Interviewer: What is the target, and where does the binder sit?

Designer: It is a transposase from Gammaproteobacteria. The site is mostly helical, mixing nonpolar and charged side chains. All structures and binding outcomes here are computed, not measured.

Interviewer: The target sequence is: MENIALIGIDLGKNSFHIHCQDRRGKAVYRKKFTRPKLIEFLATCPATTIAMEACGGSHFMARKLEELGHSPKLISPQFVRPFVKSNKNDFVDAEAICEAASRPSMRFVQPRTESQ

The starting minibinder, 68 residues long, is: QNKSALVYKLDPYRVLLIFKDKKGRVSRRGTKLFKTRREQKRFARNLARLGKEFFPGPIEIKEKDPNQ

Structure prediction before any mutation:
């Protein structure tokens, strides 16, 4: 997917849902992955911005995504929540993460370093 | 458990990635470009390390024989 400019990842317990947008904000790809399959996809994907909700798991993931050459952005859950539609499909959270990350005034949380 | 990745250096700035499943079938393939050979080697090392954290087995990175 060469046209991906933003990926929103919803970090579930055993599954990961992604919503991918191009530079114009058009949805171009959605997929549910296991953790190993997600890493395979991101390893072969060109460097891009990857947004996630800030939590313990996403701080760890952000460090690893930087090692793959991507640009992780973490967003506090309360800033994502207004964009989430209830009782929709499995990708509504990933899409809401992309929407939040696209706001010009969004304040991102800095990923923690392992060696701090 | 016995997943592997093969990394072929197509030229100084390009790598072919091949991920395989337990039966040796290709699960994903892609080409990645780098600005420098140093970045290419760093990526391969990082990918191998990440495999330990995200897979039950290691990801092996293999270079093409430089004889060709």
């Amino acid at each position: 997917m060469e046209n991906i400019a933003l990926i929103g990842i919803d970090l579930g317990k055993n599954s990961f849902h992604i919503h991918c947008q191009d530079r114009r904000g058009k949805a171009v790809y959605r997929k549910k992955f296991t953790r190993p399959k997600l890493i395979e996809f991101l390893a072969t994907c060109p460097a891009t911005t990857i947004a996630m909700e800030a939590c313990g798991g996403s701080h760890f993931m952000a460090r690893k995504l930087e090692e793959l050459g991507h640009s992780p952005k973490l967003i506090s859950p309360q800033f994502v929540r207004p964009f989430v539609k209830s009782n929709k499909n499995d990708f509504v959270d990933a899409e809401a993460i992309c929407e939040a990350a696209s706001r010009p005034s969004m304040r991102f949380v800095q990923p923690r370093t392992e060696s701090q | 458990q016995n997943k592997s990745a093969l990394v072929y250096k197509l030229d100084p700035y390009r790598v072919l990635l091949i991920f395989k499943d337990k039966k040796g079938r290709v699960s994903r393939r892609g080409t990645k470009l780098f600005k420098t050979r140093r970045e290419q080697k760093r990526f391969a090392r990082n990918l191998a390390r990440l495999g330990k954290e995200f897979f039950p087995g290691p990801i092996e990175i293999k270079e093409k024989d430089p004889n060709q």

Call the best design so far the parent. Does p.Phe19Met with p.Phe54Glu give better affinity than this starting parent has?

Designer: No, far poorer predicted affinity. In the parent, binder Phe19 rests against target Glu40, Ala43 and Thr44, and binder Phe54 against target Arg35 and Ile39. The variant cannot be placed reliably. Putting a charge beside nonpolar Ile39 may be costly, but either mutation could be responsible.

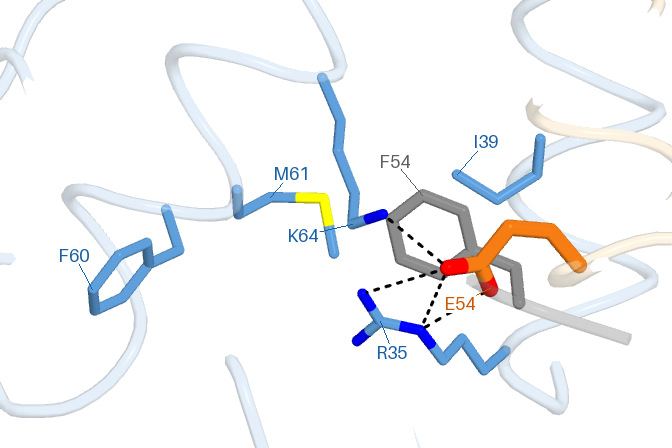
Binder p.Phe54Glu, with the old side chain gray, the new one orange, and target residues including Arg35, Ile39 and Phe60 blue. Here and below, any dashes link polar atoms that lie close in one sampled model; only those that persist from model to model count as bonds in the text.

Interviewer: Is p.Lys32Thr with p.Arg49Ala neutral for binding?

Designer: No, it is predicted to be very detrimental. The parent's strand residue Lys32 hydrogen-bonds to the target backbone at Ala43 and Cys45, while its helix residue Arg49 forms a salt bridge with target Glu67. The shorter, uncharged replacements probably sacrifice both interactions, though the variant's position is uncertain.

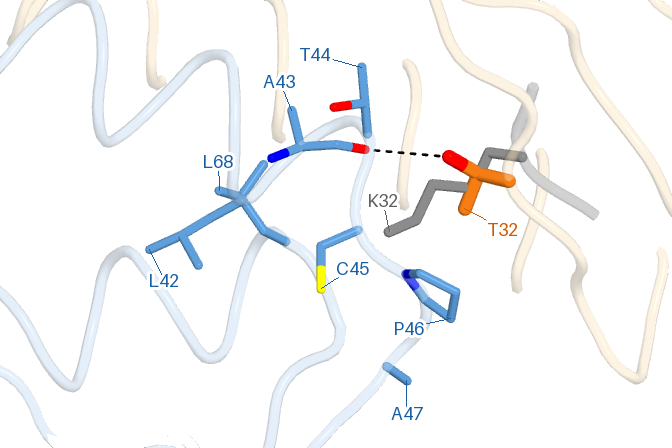
Binder p.Lys32Thr near target Ala43, Thr44 and Cys45.

Interviewer: Judge the p.Lys32Phe variant: does binding drop?

Designer: Yes, predicted binding drops sharply, and no dependable bound arrangement emerges. A phenyl ring cannot donate hydrogen bonds to backbone carbonyls as lysine can, which may explain the loss.

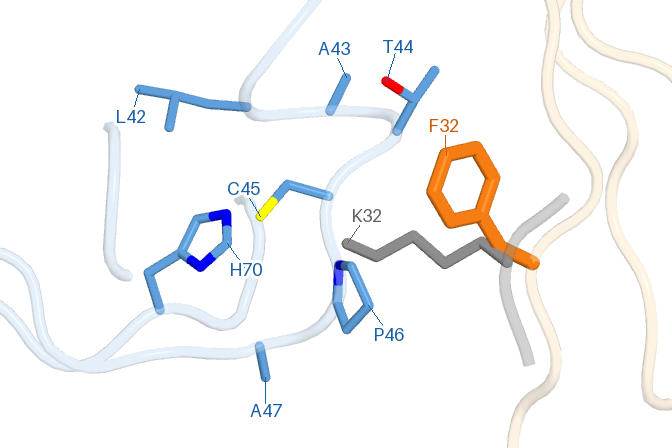
Binder p.Lys32Phe overlaid on the parent's pose, near target Ala43 and Cys45.

Interviewer: Does p.Arg28Ile improve on the parent's affinity?

Designer: No, modelled affinity is poorer. Binder Arg28 extends from a strand along target Glu40, Phe41 and Thr44. Isoleucine's contacts are uncertain, but it plausibly lacks both the reach and the positive charge that suit a surface containing glutamate.

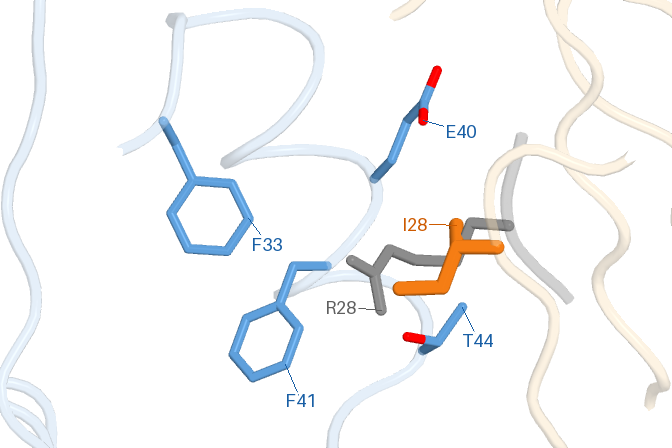
Binder p.Arg28Ile with target Phe33, Glu40, Phe41 and Thr44.

Interviewer: Is p.Lys32Thr alone a neutral change?

Designer: No, it is detrimental in the prediction, with no clear placement. Threonine is probably too short to reach the target backbone as lysine does. The loss is smaller than when p.Arg49Ala accompanies it, suggesting that binder Arg49 contributes too.

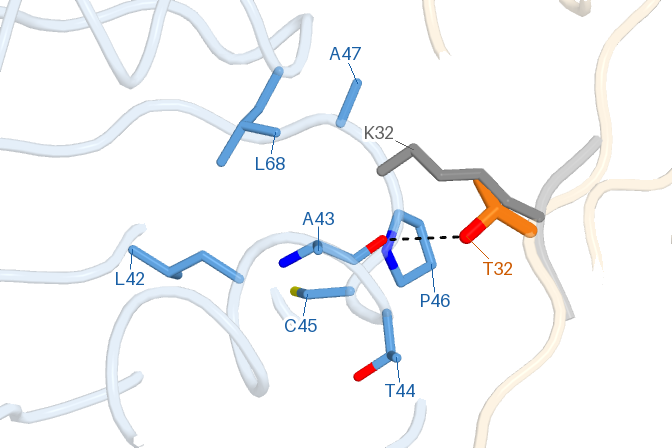
Binder p.Lys32Thr beside target Leu42, Ala43 and Cys45.

Interviewer: Take p.Lys3Pro with p.Leu50Ile: does binding drop?

Designer: No, predicted binding climbs, and this becomes the parent. The binder's loop residue Lys3 pairs with target Glu40 but also lies near the like charge of target Lys37. Proline makes no lasting contact, removing both attraction and repulsion. On the binder helix, Ile50 meets target Lys64 and Leu68 just as leucine does. Nearby, binder Leu47 now reaches target Leu68, and binder Glu53 trades its salt bridge with target Lys64 for contact with Phe60. Less repulsion or a better-seated helix could explain the gain.

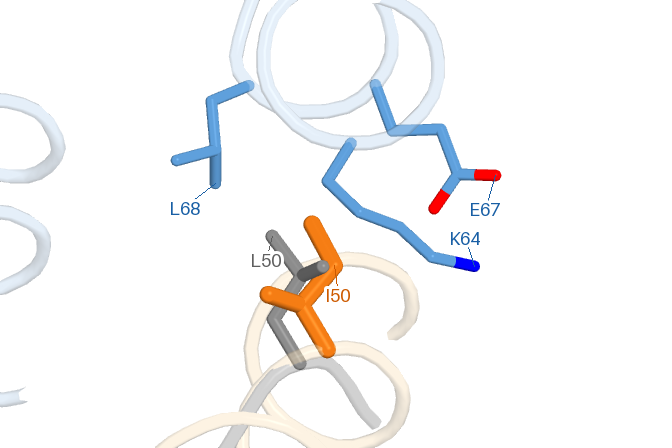
Binder p.Leu50Ile with target Lys64, Glu67 and Leu68.

Interviewer: Does p.Lys32Ile with p.Asn46His give better affinity than the new parent has?

Designer: No, much poorer computed affinity, without a trustworthy bound position. Isoleucine's side chain cannot make lysine's hydrogen bonds, and histidine may disturb the one from binder Asn46 to the backbone of target Glu67. Their effects cannot be separated here.

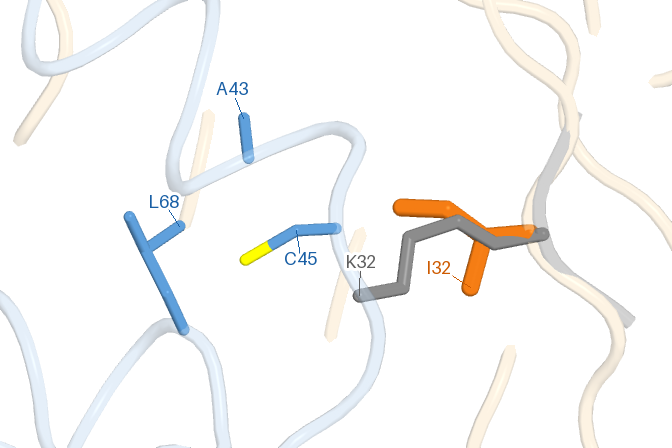
Binder p.Lys32Ile superimposed on the parent's pose, near target Ala43, Cys45 and Leu68.

Interviewer: Is p.Arg49Asn with p.Phe54Gln neutral?

Designer: No, it is expected to harm binding severely. In this parent, Phe54 nestles among target Arg35, Ile39, Phe60, Met61 and Lys64. Polar glutamine probably suits those largely hydrocarbon surroundings poorly, and asparagine cannot preserve the salt bridge to target Glu67. The new contacts remain unresolved.

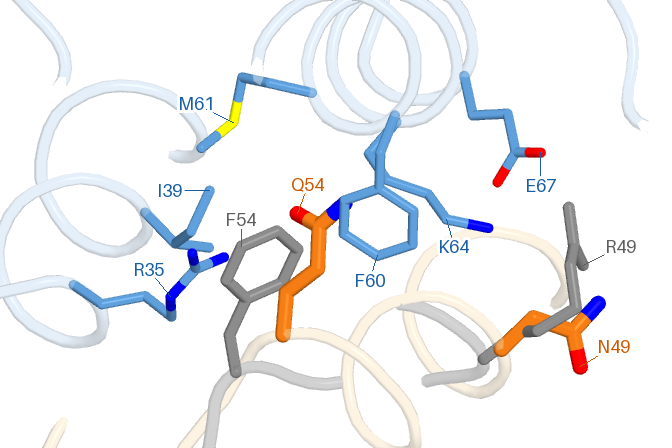
Binder p.Arg49Asn and p.Phe54Gln laid onto the parent's pose, with target Ile39, Phe60, Met61 and Glu67.

Interviewer: Judge p.Leu47Gln with p.Arg49Leu: does binding fall?

Designer: Yes, modelled binding falls steeply, leaving the placement in doubt. The binder helix gains a polar group where Leu47 touches target Leu68, and loses the charge facing target Glu67. Either mismatch could matter.

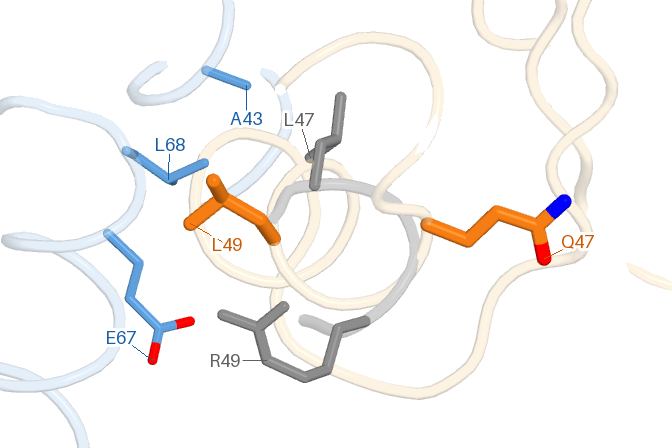
Binder p.Leu47Gln and p.Arg49Leu overlaid on the parent's pose, with target Ala43, Glu67 and Leu68.

Interviewer: Does p.Phe43Leu with p.Phe55Ile raise affinity?

Designer: No, predicted affinity is far poorer. The parent's helix residue Phe43 touches target Leu68, and its loop residue Phe55 covers target Pro36, Ile39 and Glu40. Both replacements remain nonpolar, so size or shape may be the problem, but there is no reliable complex to show how.

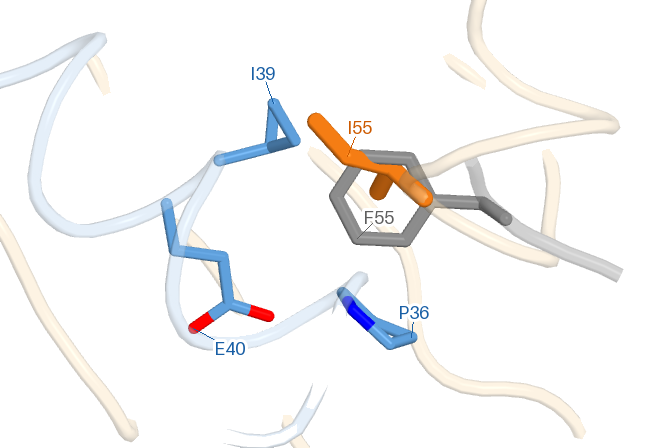
Binder p.Phe55Ile with target Pro36, Ile39 and Glu40.

Interviewer: Is p.Leu17Val with p.Phe43Ile neutral for binding?

Designer: No, it is predicted to be detrimental. The binder's strand residue Leu17 touches target Ala43 and Thr44, whereas valine reaches only Thr44. Binder Ile43 still meets target Leu68. Elsewhere, binder Lys32 gains contact with target Ala43 and a hydrogen bond to the backbone of Leu42, while binder Glu53 leaves target Phe60 to pair with Lys64 again. These shifts apparently do not make up for the smaller side chains.

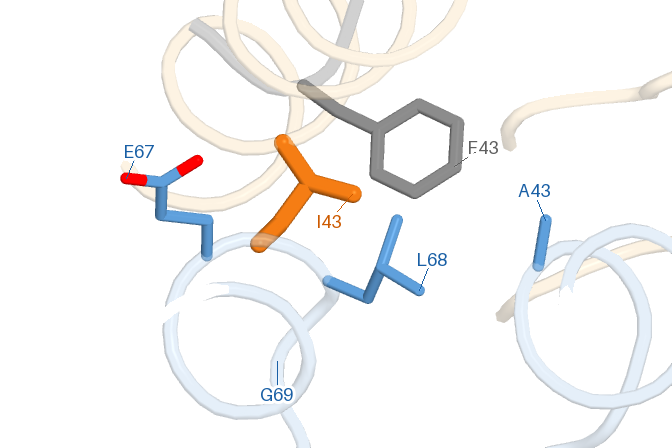
Binder p.Phe43Ile near target Ala43, Glu67 and Leu68.

Interviewer: With p.Ile50Gln, does binding drop?

Designer: Yes, computed binding drops greatly, and the variant has no convincing placement. Binder Ile50 lies against target Leu68 and Lys64, whose long stem is nonpolar. An amide there would probably give up water without finding good hydrogen-bond partners.

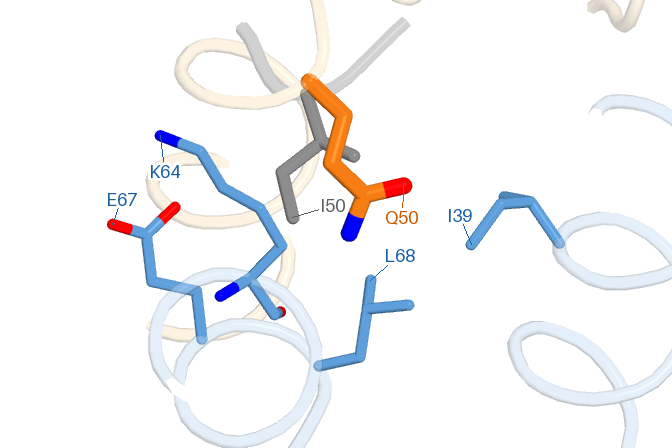
Binder p.Ile50Gln laid onto the parent's pose, with target Ile39, Lys64 and Leu68.

Interviewer: Does p.Phe19Val with p.Phe43Trp give better affinity?

Designer: No, far poorer modelled affinity. Valine may leave a gap where binder Phe19 covers target Glu40, Ala43 and Thr44, and tryptophan may crowd target Leu68. With the bound geometry uncertain, both explanations are tentative.

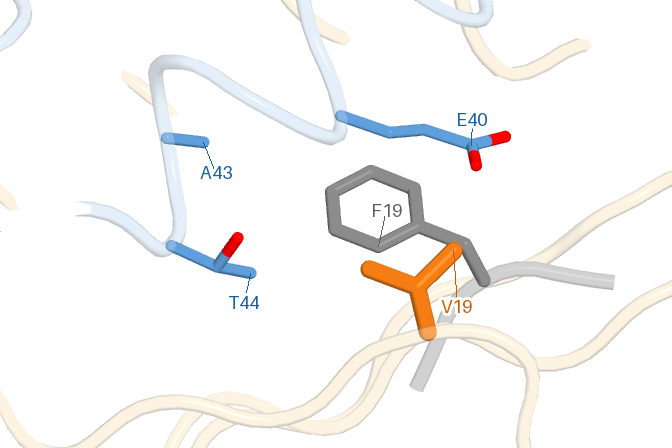
Binder p.Phe19Val with target Glu40, Ala43 and Thr44.

Interviewer: Is p.Phe19His with p.Arg49His a neutral change?

Designer: No, the prediction is strongly detrimental and gives no settled position. Histidine keeps a ring at binder position 19, but a smaller, more polar one. At position 49 it is shorter than arginine and mostly uncharged, so probably a poor partner for target Glu67.

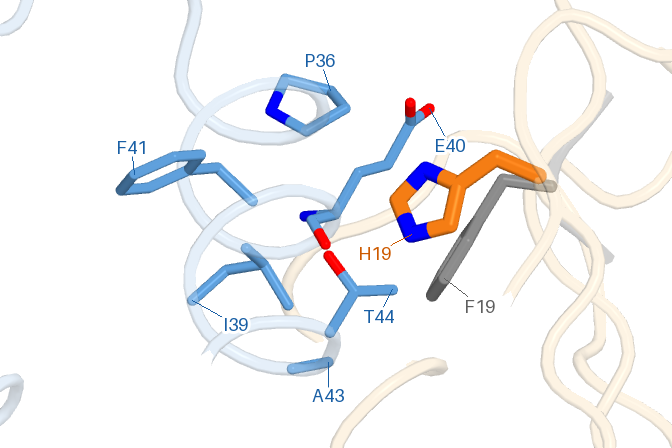
Binder p.Phe19His superimposed on the parent's pose, near target Glu40, Ala43 and Thr44.

Interviewer: Judge the p.Asn46Arg variant: does binding drop?

Designer: No, predicted binding climbs sharply, making this the parent. Binder Asn46 touches target Glu67 and hydrogen-bonds to its backbone; arginine keeps the contact without that bond. The contacts alone do not explain the gain. Extra positive charge near the glutamate may help, although no salt bridge from Arg46 appears.

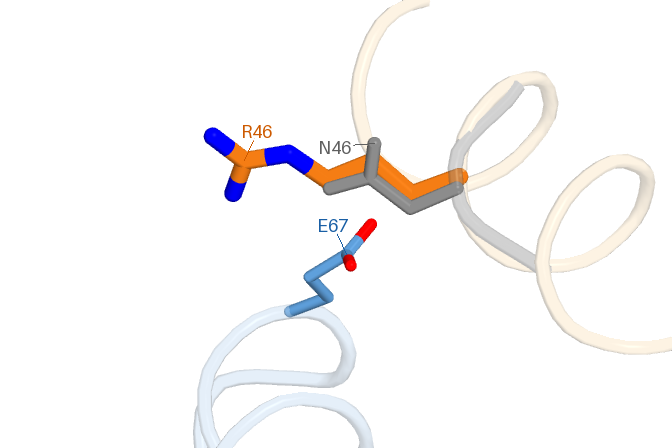
Binder p.Asn46Arg beside target Glu67.

Interviewer: Does p.Leu17Met with p.Phe55Leu improve on that parent's affinity?

Designer: Yes, predicted affinity is better, and both mutations carry forward. Binder Met17 retains contact with target Ala43 and Thr44, while binder Leu55 keeps target Pro36 and Ile39 but loses Glu40. Binder Lys32 and Arg46 gain hydrogen bonds to the target backbone at Ala43 and Glu67, respectively, and binder Ile50 exchanges contact with target Glu67 for Ile39. Flexible methionine, smaller leucine or both may let the surfaces fit more closely.

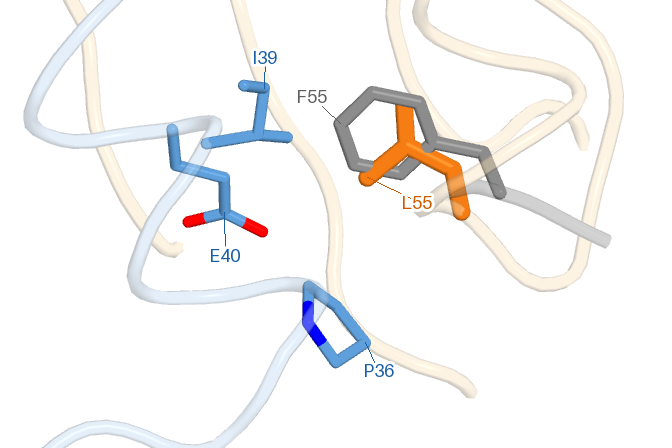
Binder p.Phe55Leu with target Pro36, Ile39 and Glu40.

Interviewer: Is p.Met17Ile with p.Gly30Gln neutral?

Designer: No, it is very detrimental to predicted binding. Binder Ile17 only grazes target Ala43 and Thr44. On the neighbouring binder strand, Gln30 rests against Thr44, which glycine scarcely reaches. Binder Arg46 and Glu53 lose their backbone-mediated hydrogen bonds with target Glu67 and Arg35, and binder Ile50 loses target Ile39. Glutamine's bulk may push the surfaces apart, or isoleucine's branching near the backbone may fit poorly.

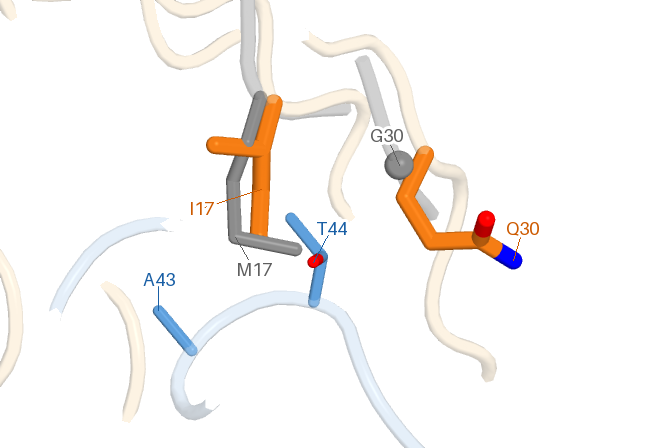
Binder p.Met17Ile and p.Gly30Gln with target Ala43 and Thr44.

Interviewer: Which design ranks best overall?

Designer: The one carrying p.Lys3Pro, p.Leu17Met, p.Asn46Arg, p.Leu50Ile and p.Phe55Leu. It is predicted to bind far better than the start, with a confidently modelled interface. Its sequence is: QNPSALVYKLDPYRVLMIFKDKKGRVSRRGTKLFKTRREQKRFARRLARIGKEFLPGPIEIKEKDPNQ

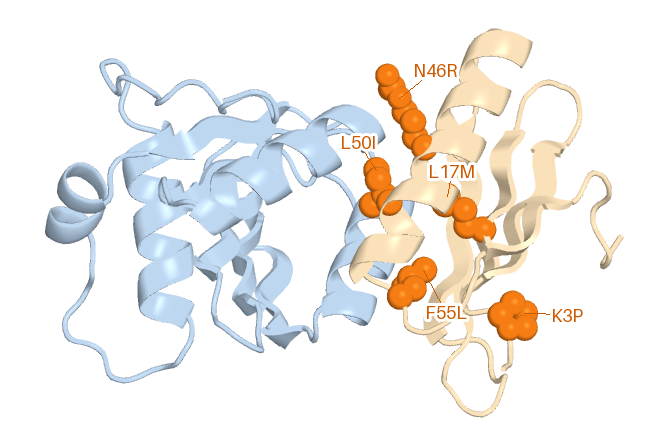
The final complex, with the target pale blue, the binder pale orange and side chains that differ from the start as orange spheres.

Interviewer: So what does this target want from a binder?

Designer: The predictions favor nonpolar packing supported by long, positively charged side chains. On the binder helix, Phe43, Leu47 and Ile50 cover target Leu68, while binder Phe54 sits among target Ile39, Phe60 and Met61. In the following binder loop, Leu55 meets target Pro36 and Ile39. Arginines at binder positions 46 and 49 suit target Glu67, with Arg46 providing the clearest gain from a single mutation.

On the binder strands, the predictions favor nonpolar Met17 and Phe19 over target Ala43 and Thr44, a long Arg28 beside target Glu40, and Lys32 donating hydrogen bonds to the target backbone.

They argue against threonine or phenylalanine at binder position 32, isoleucine at 28 and glutamine at 50. Less firmly, because the mutations come in pairs, they also disfavor polar residues at 47 and 54, branching close to the backbone at 17 and 55, added bulk at 30, and replacing Phe19, Phe43 or Arg49.